# Substitutions in a nanobody directed at a DUF309 protein

The target is a bacterial DUF309 domain-containing protein. The site addressed by the 116-residue nanobody is almost entirely helical and mixes charged side chains with aromatic and aliphatic ones.

Target sequence: MENDCREKPPSKLLEGIGQFNRGDYYDCHETLEEIWMHEQGKIRDFYKGILQIGVAVYHAKRSNLKGALRLVSSGMELLSHFSPECMGIDVAHLLQSAGRFREELNELASDPGLSLRAIPVIRFIE

Starting nanobody sequence: EVQLVESGGGQVETGGSLRLSCQASGSTSLIDAMAWFRQRPGKEREFVATISFHFNSTTYGSSVKGRFTISRDNAKSTVYLQMNSLKPEDTAVYYCYASVGVPDSWGQGTQVTVSS

Modelled complex:
């Protein structure tokens, strides 16, 4: 049974978003995987997409640019189906933020002296 | 693309053990996690266990925690489910699952039957 994007976000999702925004990507992964594994509808892809963006940043900080590029691209593909908004989360903004991060990863592949500046952030619709 | 083949299913008496295997082939470097799900007669498919390839962490469904153990063999792209202390309610078709982005991959399933 699919969850509706118009439902309230589960408390675990809010916890995972907080972890994501603080840069706690391991914890974010664990928190979101817990709710993702128990879902059966298309909303699973929403949680998985957020999880993948976080793991992409984790890999980028460890100089695994190839892994980071694959994960951010996969996460953006999953999240594209939930744009512009899902469960009060500004998905359109997250996709734009992830896109800037992906562009920066490509630049890093060409110029290793650059540093990451476009770290994705998740925000709510106001 | 990733293809998944389960093996190790069969019939066993209550209290017995079985070990399921899932061999992944194809673009296995793209796998983020592998998992086992099961579908009991008349029930919806339910989560059993997962192992993350990014953090090598494991998570279990509450009905199997302490009895089942998921593990992986990186060299062979194979994941195992060791099932101990089996009960009749563990009777199900067990499915291997791989998260590889879009789309995910599923095995065709292997039957586990636990007799009284």
């Amino acid at each position: 049974m699919e969850n509706d994007c118009r439902e309230k976000p589960p408390s675990k999702l809010l916890e995972g978003i907080g972890q994501f925004n603080r840069g706690d990507y391991y914890d974010c992964h664990e928190t979101l995987e817990e709710i993702w594994m128990h879902e059966q509808g298309k909303i699973r892809d929403f949680y998985k997409g957020i999880l993948q963006i976080g793991v992409a940043v984790y890999h980028a900080k460890r100089s695994n640019l190839k892994g980071a590029l694959r994960l951010v691209s996969s996460g953006m593909e999953l999240l594209s189906h939930f744009s512009p908004e899902c469960m009060g989360i500004d998905v359109a903004h997250l996709l734009q933020s992830a896109g800037r991060f992906r562009e920066e990863l490509n630049e890093l592949a060409s110029d290793p002296g650059l540093s990451l500046r476009a770290i994705p952030v998740i925000r709510f619709i106001e | 693309e990733v293809q998944l083949v389960e093996s190790g299913g069969g019939q066993v008496e209550t209290g017995g053990s079985l070990r399921l295997s899932c061999q992944a082939s194809g673009s296995t470097s793209l796998i983020d996690a592998m998992a086992w799900f099961r579908q009991r007669p008349g029930k919806e498919r339910e989560f059993v266990a997962t192992i993350s390839f990014h953090f090598n962490s494991t998570t279990y469904g509450s009905s199997v925690k302490g009895r089942f153990t998921i593990s992986r063999d990186n060299a062979k792209s194979t994941v195992y489910l060791q099932m101990n202390s089996l009960k009749p309610e563990d009777t199900a078709v067990y499915y291997c699952y791989a998260s590889v982005g879009v789309p995910d991959s599923w095995g065709q399933g292997t039957q586990v039957t636990v007799s009284s």

All structures and binding effects here are computed, not measured, and may be mistaken. Residues are numbered sequentially along each chain rather than by an antibody scheme. Each mutant is made from, and compared with, the best design so far, initially the starting nanobody.

## Tyr97Gln

Tyr97Gln seems to diminish predicted affinity sharply and is discarded. Tyr97 in CDR3 rests against target Trp36, whereas the mutant cannot be placed reliably on the target. Glutamine probably lacks the broad aromatic surface that suits a tryptophan neighbor.

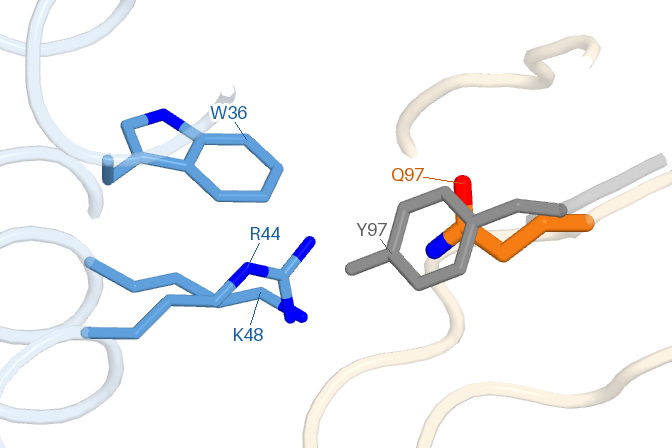
Tyr97Gln, with the old side chain in gray, the new one in orange, and target Trp36, Arg44 and Lys48 in blue. The close-ups each come from a single predicted structure, whose polar contacts are dashed; the description keeps to bonds found in a majority of the models.

## Leu30Ile

In the Leu30Ile mutant, predicted recognition of the target is about equal to that of the best design so far, and leucine stays. Both CDR1 residues lie against target Arg70 and hydrogen-bond to it through the backbone, an interaction that should depend little on side-chain branching.

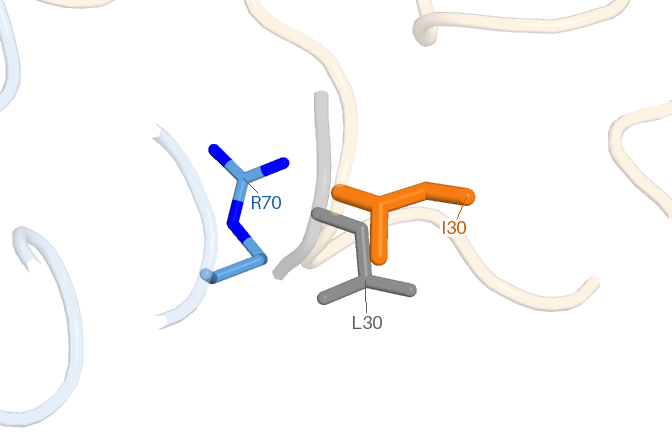
Leu30Ile beside target Arg70.

## Asp104Ser

Asp104Ser leaves predicted affinity greatly diminished. Asp104 in CDR3 forms a salt bridge with target Lys48, and with serine no dependable binding mode emerges. The lost negative charge is the likely cause, and aspartate is retained.

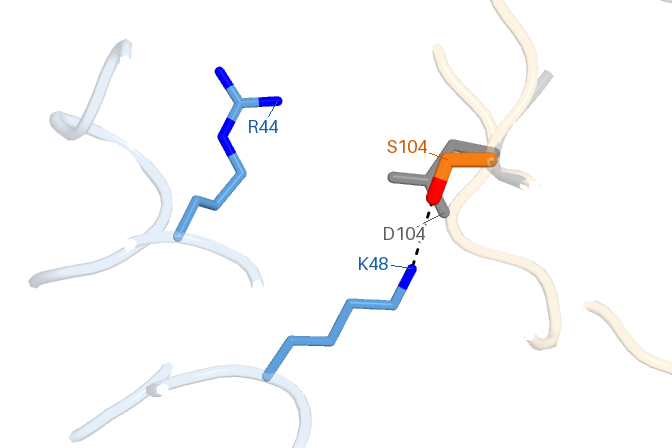
Asp104Ser with target Arg44 and Lys48.

## Asp32Ser

Asp32Ser is expected to weaken binding severely and is dropped. Asp32 in CDR1 hydrogen-bonds to target Gln52 and pairs with the charge of target Arg70. The mutant's placement is uncertain, plausibly because a short, neutral serine cannot fill both roles.

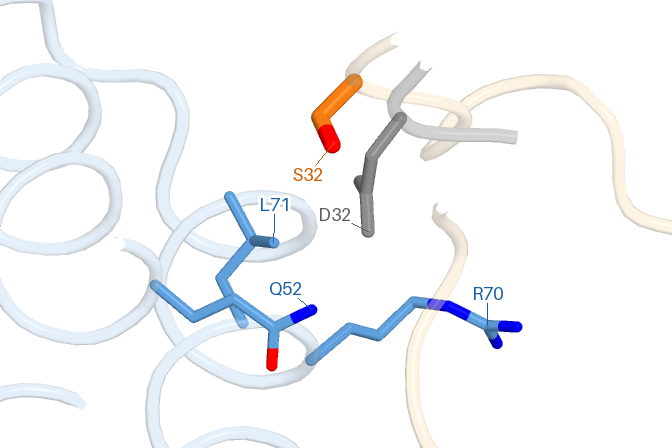
Asp32Ser with target Gln52, Arg70 and Leu71.

## Val100Phe

In the Val100Phe mutant, modelled recognition is far poorer, so valine remains. Val100 in CDR3 only grazes target Lys48, yet phenylalanine leaves the complex poorly defined. That marginal contact does not explain the loss, although a bulky ring might disturb the loop.

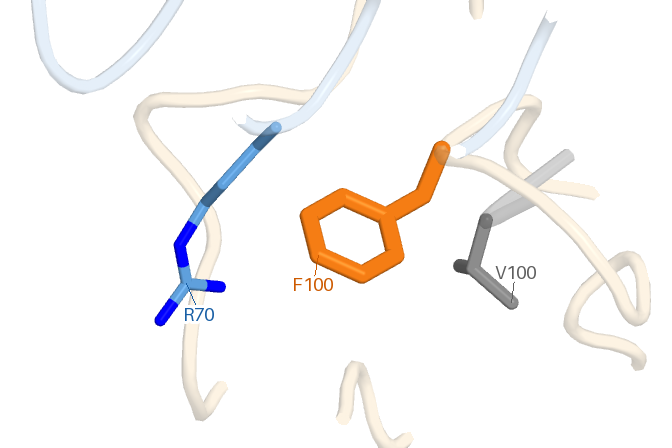
Val100Phe with target Arg70.

## Ser99Leu

With Ser99Leu, computed affinity falls far below that of the best design so far, and serine is kept. Ser99 in CDR3 touches target Trp36 and hydrogen-bonds to target Lys48, while the mutant has no convincing fit. Leucine lacks the hydroxyl and may be too large for this space.

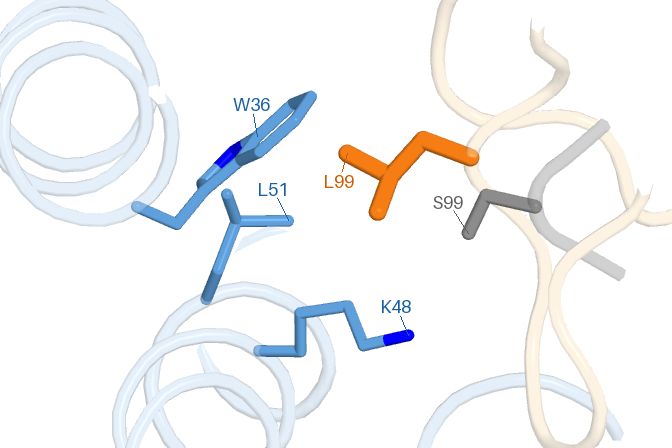
Ser99Leu with target Trp36, Lys48 and Leu51.

## Ala33Ile

Ala33Ile seems to diminish predicted affinity and is set aside. Binder Ala33 in CDR1 makes only glancing contact with target Glu33, and the mutant's orientation is unresolved. Crowding by the branched side chain is possible, but the contacts do not establish it.

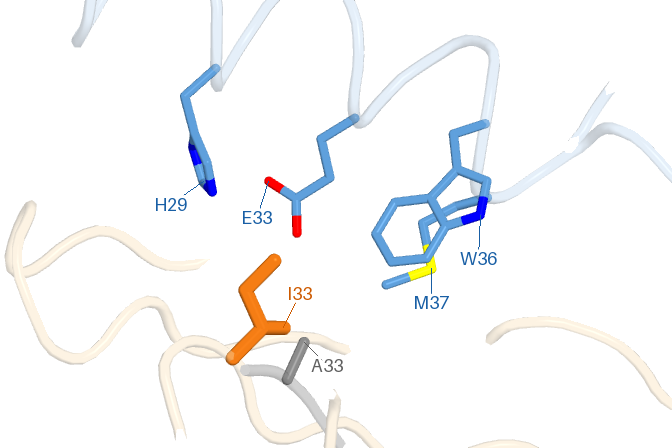
Ala33Ile with target His29, Glu33, Trp36 and Met37.

## Ser52Asn

In the Ser52Asn mutant, predicted recognition improves, making this the best design so far. Ser52 in CDR2 hydrogen-bonds to target His29, whereas asparagine lies against that histidine and bonds to target Glu33. Binder Ser57 also switches its hydrogen bond from target Glu30 to His29. The larger side chain may help by fitting more closely against this helix.

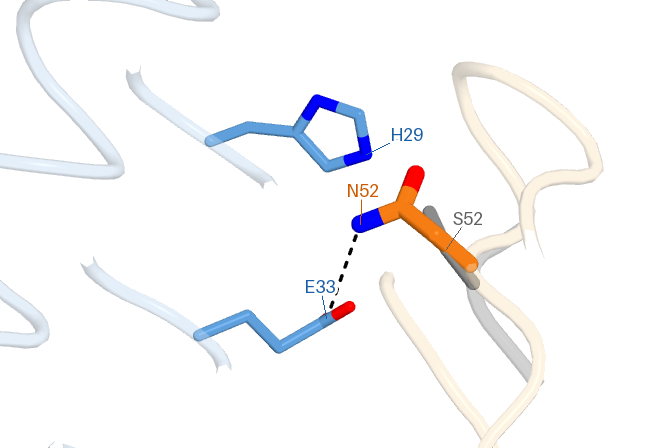
Ser52Asn with target His29 and Glu33.

## Gly101Lys

Gly101Lys leaves modelled affinity much reduced and is not carried forward. The backbone of Gly101 in CDR3 hydrogen-bonds to target Lys48, but the mutant yields no trustworthy complex. Lysine may restrict the loop's shape, and it brings bulk and positive charge near a target lysine.

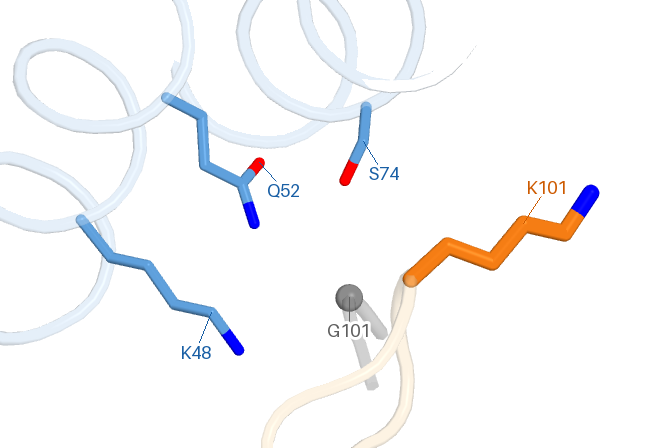
Gly101Lys with target Lys48, Gln52 and Ser74.

## Thr50Ile

Thr50Ile is predicted to enhance affinity greatly, and it joins Asn52 in the best design so far. Thr50 in CDR2 contacts target Met37, and isoleucine keeps that contact while also reaching target Glu33. Exchanging a hydroxyl for more hydrocarbon probably suits both the methionine and the aliphatic stem of the glutamate.

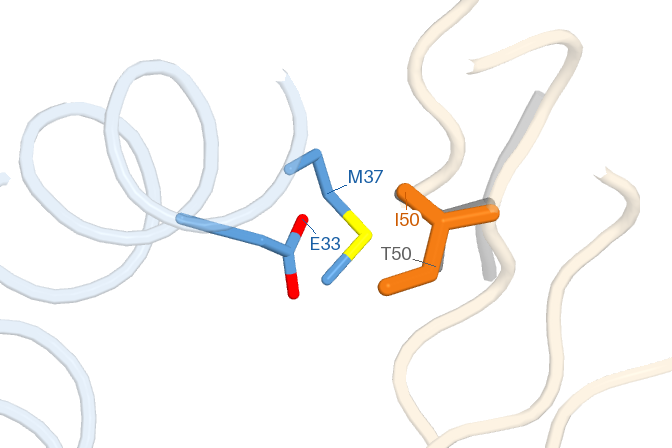
Thr50Ile with target Glu33 and Met37.

## Ser99Pro

In the Ser99Pro mutant, computed recognition is much poorer, and serine again stays. Ser99 sits against target Trp36, while the proline version has no well-defined position on the target. Proline removes the hydroxyl and constrains the backbone. Together with the leucine result, this suggests a need for a small polar residue.

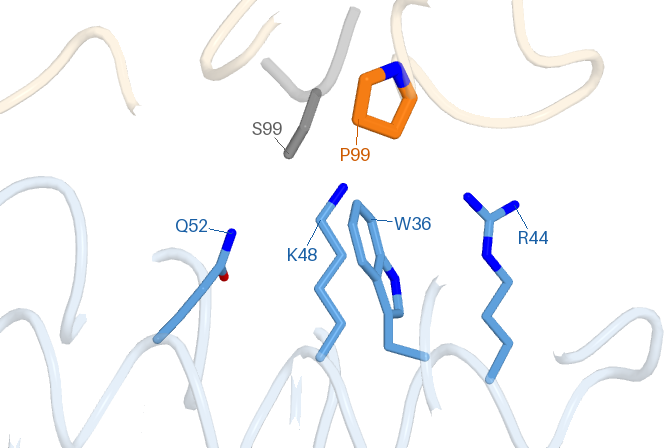
Ser99Pro with target Trp36, Arg44, Lys48 and Gln52.

## Asp32Trp

With Asp32Trp, expected affinity drops steeply, and the substitution is rejected. Tryptophan reaches target Leu51 but gives up the salt bridge to target Arg70. Hydrogen bonds from binder Leu30, Asn52 and Ser57 to target Arg70, Glu33 and His29, respectively, also disappear. Binder Ile50 gains contact with target Trp36, and Asn52 bonds to target His29, apparently without compensating. As with serine, the missing charge is a likely cause.

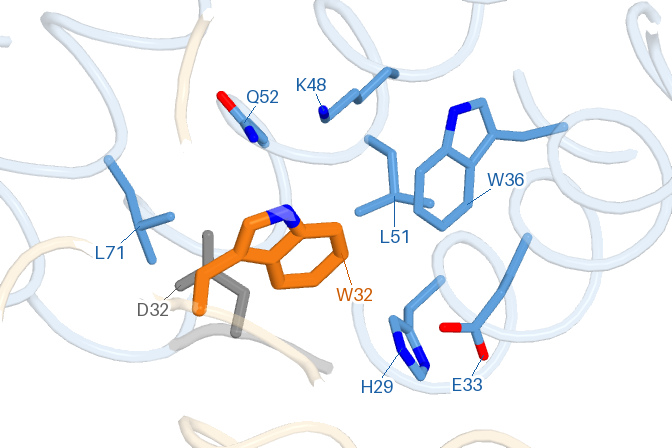
Asp32Trp with target residues including His29, Trp36, Leu51 and Gln52.

## Pro103Phe

Pro103Phe seems to enhance predicted affinity and is added to the best design so far. Pro103 in CDR3 has no persistent target contact, whereas Phe103 hydrogen-bonds to target Lys48 through its backbone. Binder Gly101 gains a backbone hydrogen bond to target Gln52, and binder Val102 now meets target Ser74 and Glu77. Since none of these contacts involves the new ring, the benefit may come from releasing proline's constraint on the loop.

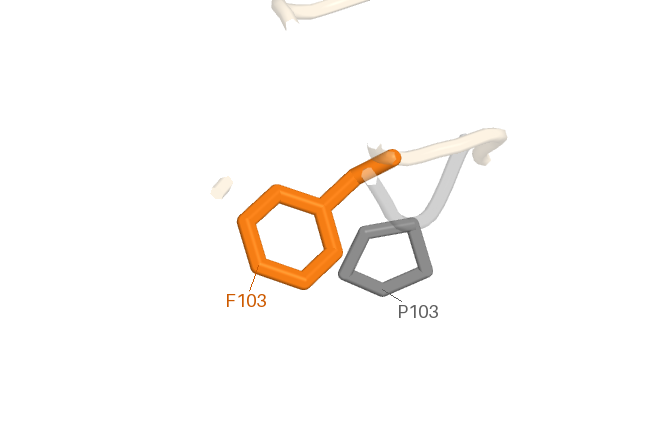
Pro103Phe, with no target residue near enough to be drawn.

## Phe55Tyr

In the Phe55Tyr mutant, predicted recognition is far poorer, so phenylalanine is retained. Phe55 in CDR2 nestles among target Tyr26, His29, Val55 and Tyr58, and the mutant cannot be positioned with confidence. This largely nonpolar pocket may offer the added hydroxyl neither room nor a suitable partner.

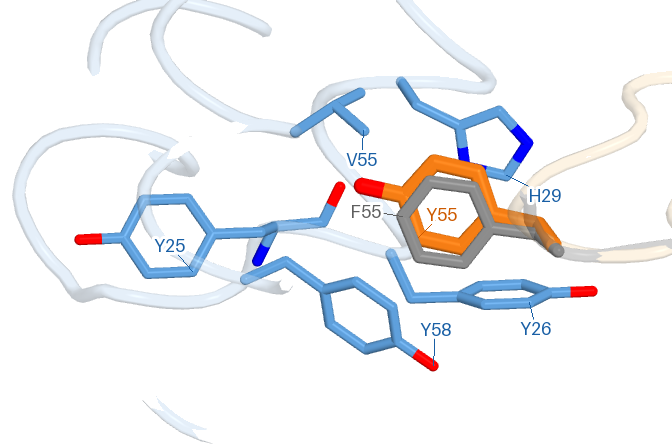
Phe55Tyr laid onto the earlier design's pose, with target Tyr25, Tyr26, His29, Val55 and Tyr58.

## Thr59Tyr

With Thr59Tyr, modelled affinity is essentially retained, and the substitution is not adopted. Thr59 in CDR2 only brushes target Glu33, while tyrosine lies against target Glu34 and His38 and hydrogen-bonds to the latter. The contacts do not explain why these additions bring no clear benefit.

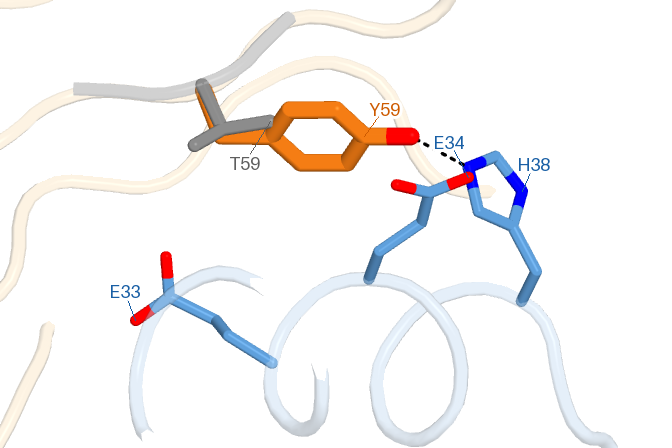
Thr59Tyr with target Glu33, Glu34 and His38.

## Asn52Phe

Asn52Phe seems to leave predicted affinity about intact, and asparagine stays. Phenylalanine keeps the contact with target His29 and extends to target Leu51 and Val55. It loses the hydrogen bond to target Glu33, which now bonds to binder Thr59. Nonpolar contact and this replacement bond may offset the loss.

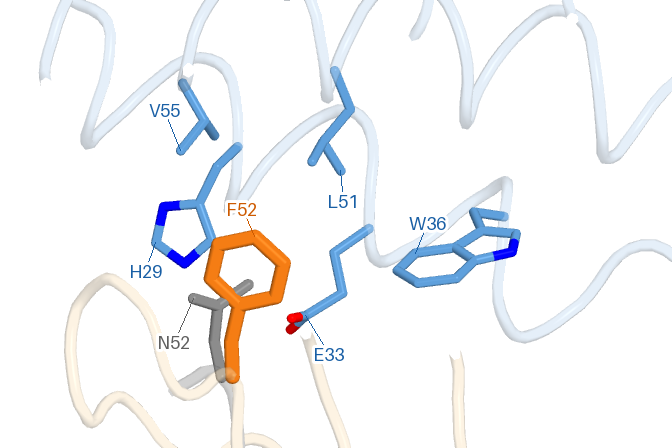
Asn52Phe with target His29, Glu33, Trp36, Leu51 and Val55.

## Thr50Ile, Ser52Asn and Pro103Phe together

The best design overall carries Thr50Ile, Ser52Asn and Pro103Phe. It is predicted to bind far better than the starting nanobody, and its interface is modelled with confidence.

Final nanobody sequence: EVQLVESGGGQVETGGSLRLSCQASGSTSLIDAMAWFRQRPGKEREFVAIINFHFNSTTYGSSVKGRFTISRDNAKSTVYLQMNSLKPEDTAVYYCYASVGVFDSWGQGTQVTVSS

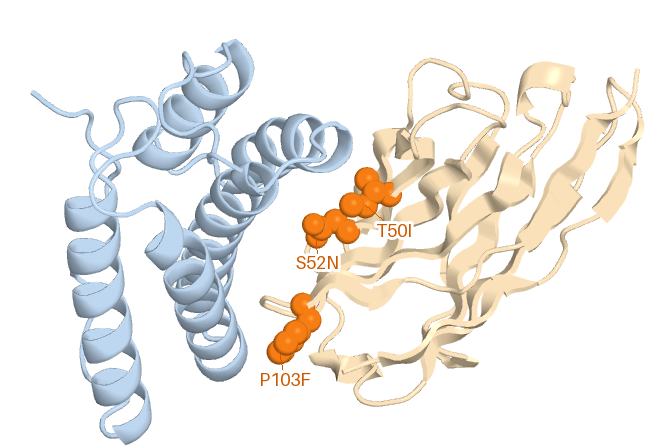
The whole final complex, with the target in pale blue, the binder in pale orange, and the Thr50Ile, Ser52Asn and Pro103Phe side chains as orange spheres.

The predictions favor acidic residues at binder positions 32 and 104, opposite target Arg70 and Lys48. They also favor aromatic Tyr97 against target Trp36, aliphatic Ile50 against target Met37, and Phe55 in the pocket around target Tyr26 and Tyr58. At binder position 52, either asparagine or phenylalanine serves, each lying against target His29. Binder His54 and framework residues Phe37, Arg45 and Phe47 also contact the target, but their preferences are untested.

In CDR3, the predictions favor small residues at 99 and 101 and phenylalanine over proline at 103, with the backbone bonding to target Lys48 and Gln52. They argue against removing either acidic side chain, adding a hydroxyl to Phe55, or introducing bulk at binder positions 33 and 99 to 101. Extra contacts alone, as at binder position 59, need not improve predicted binding.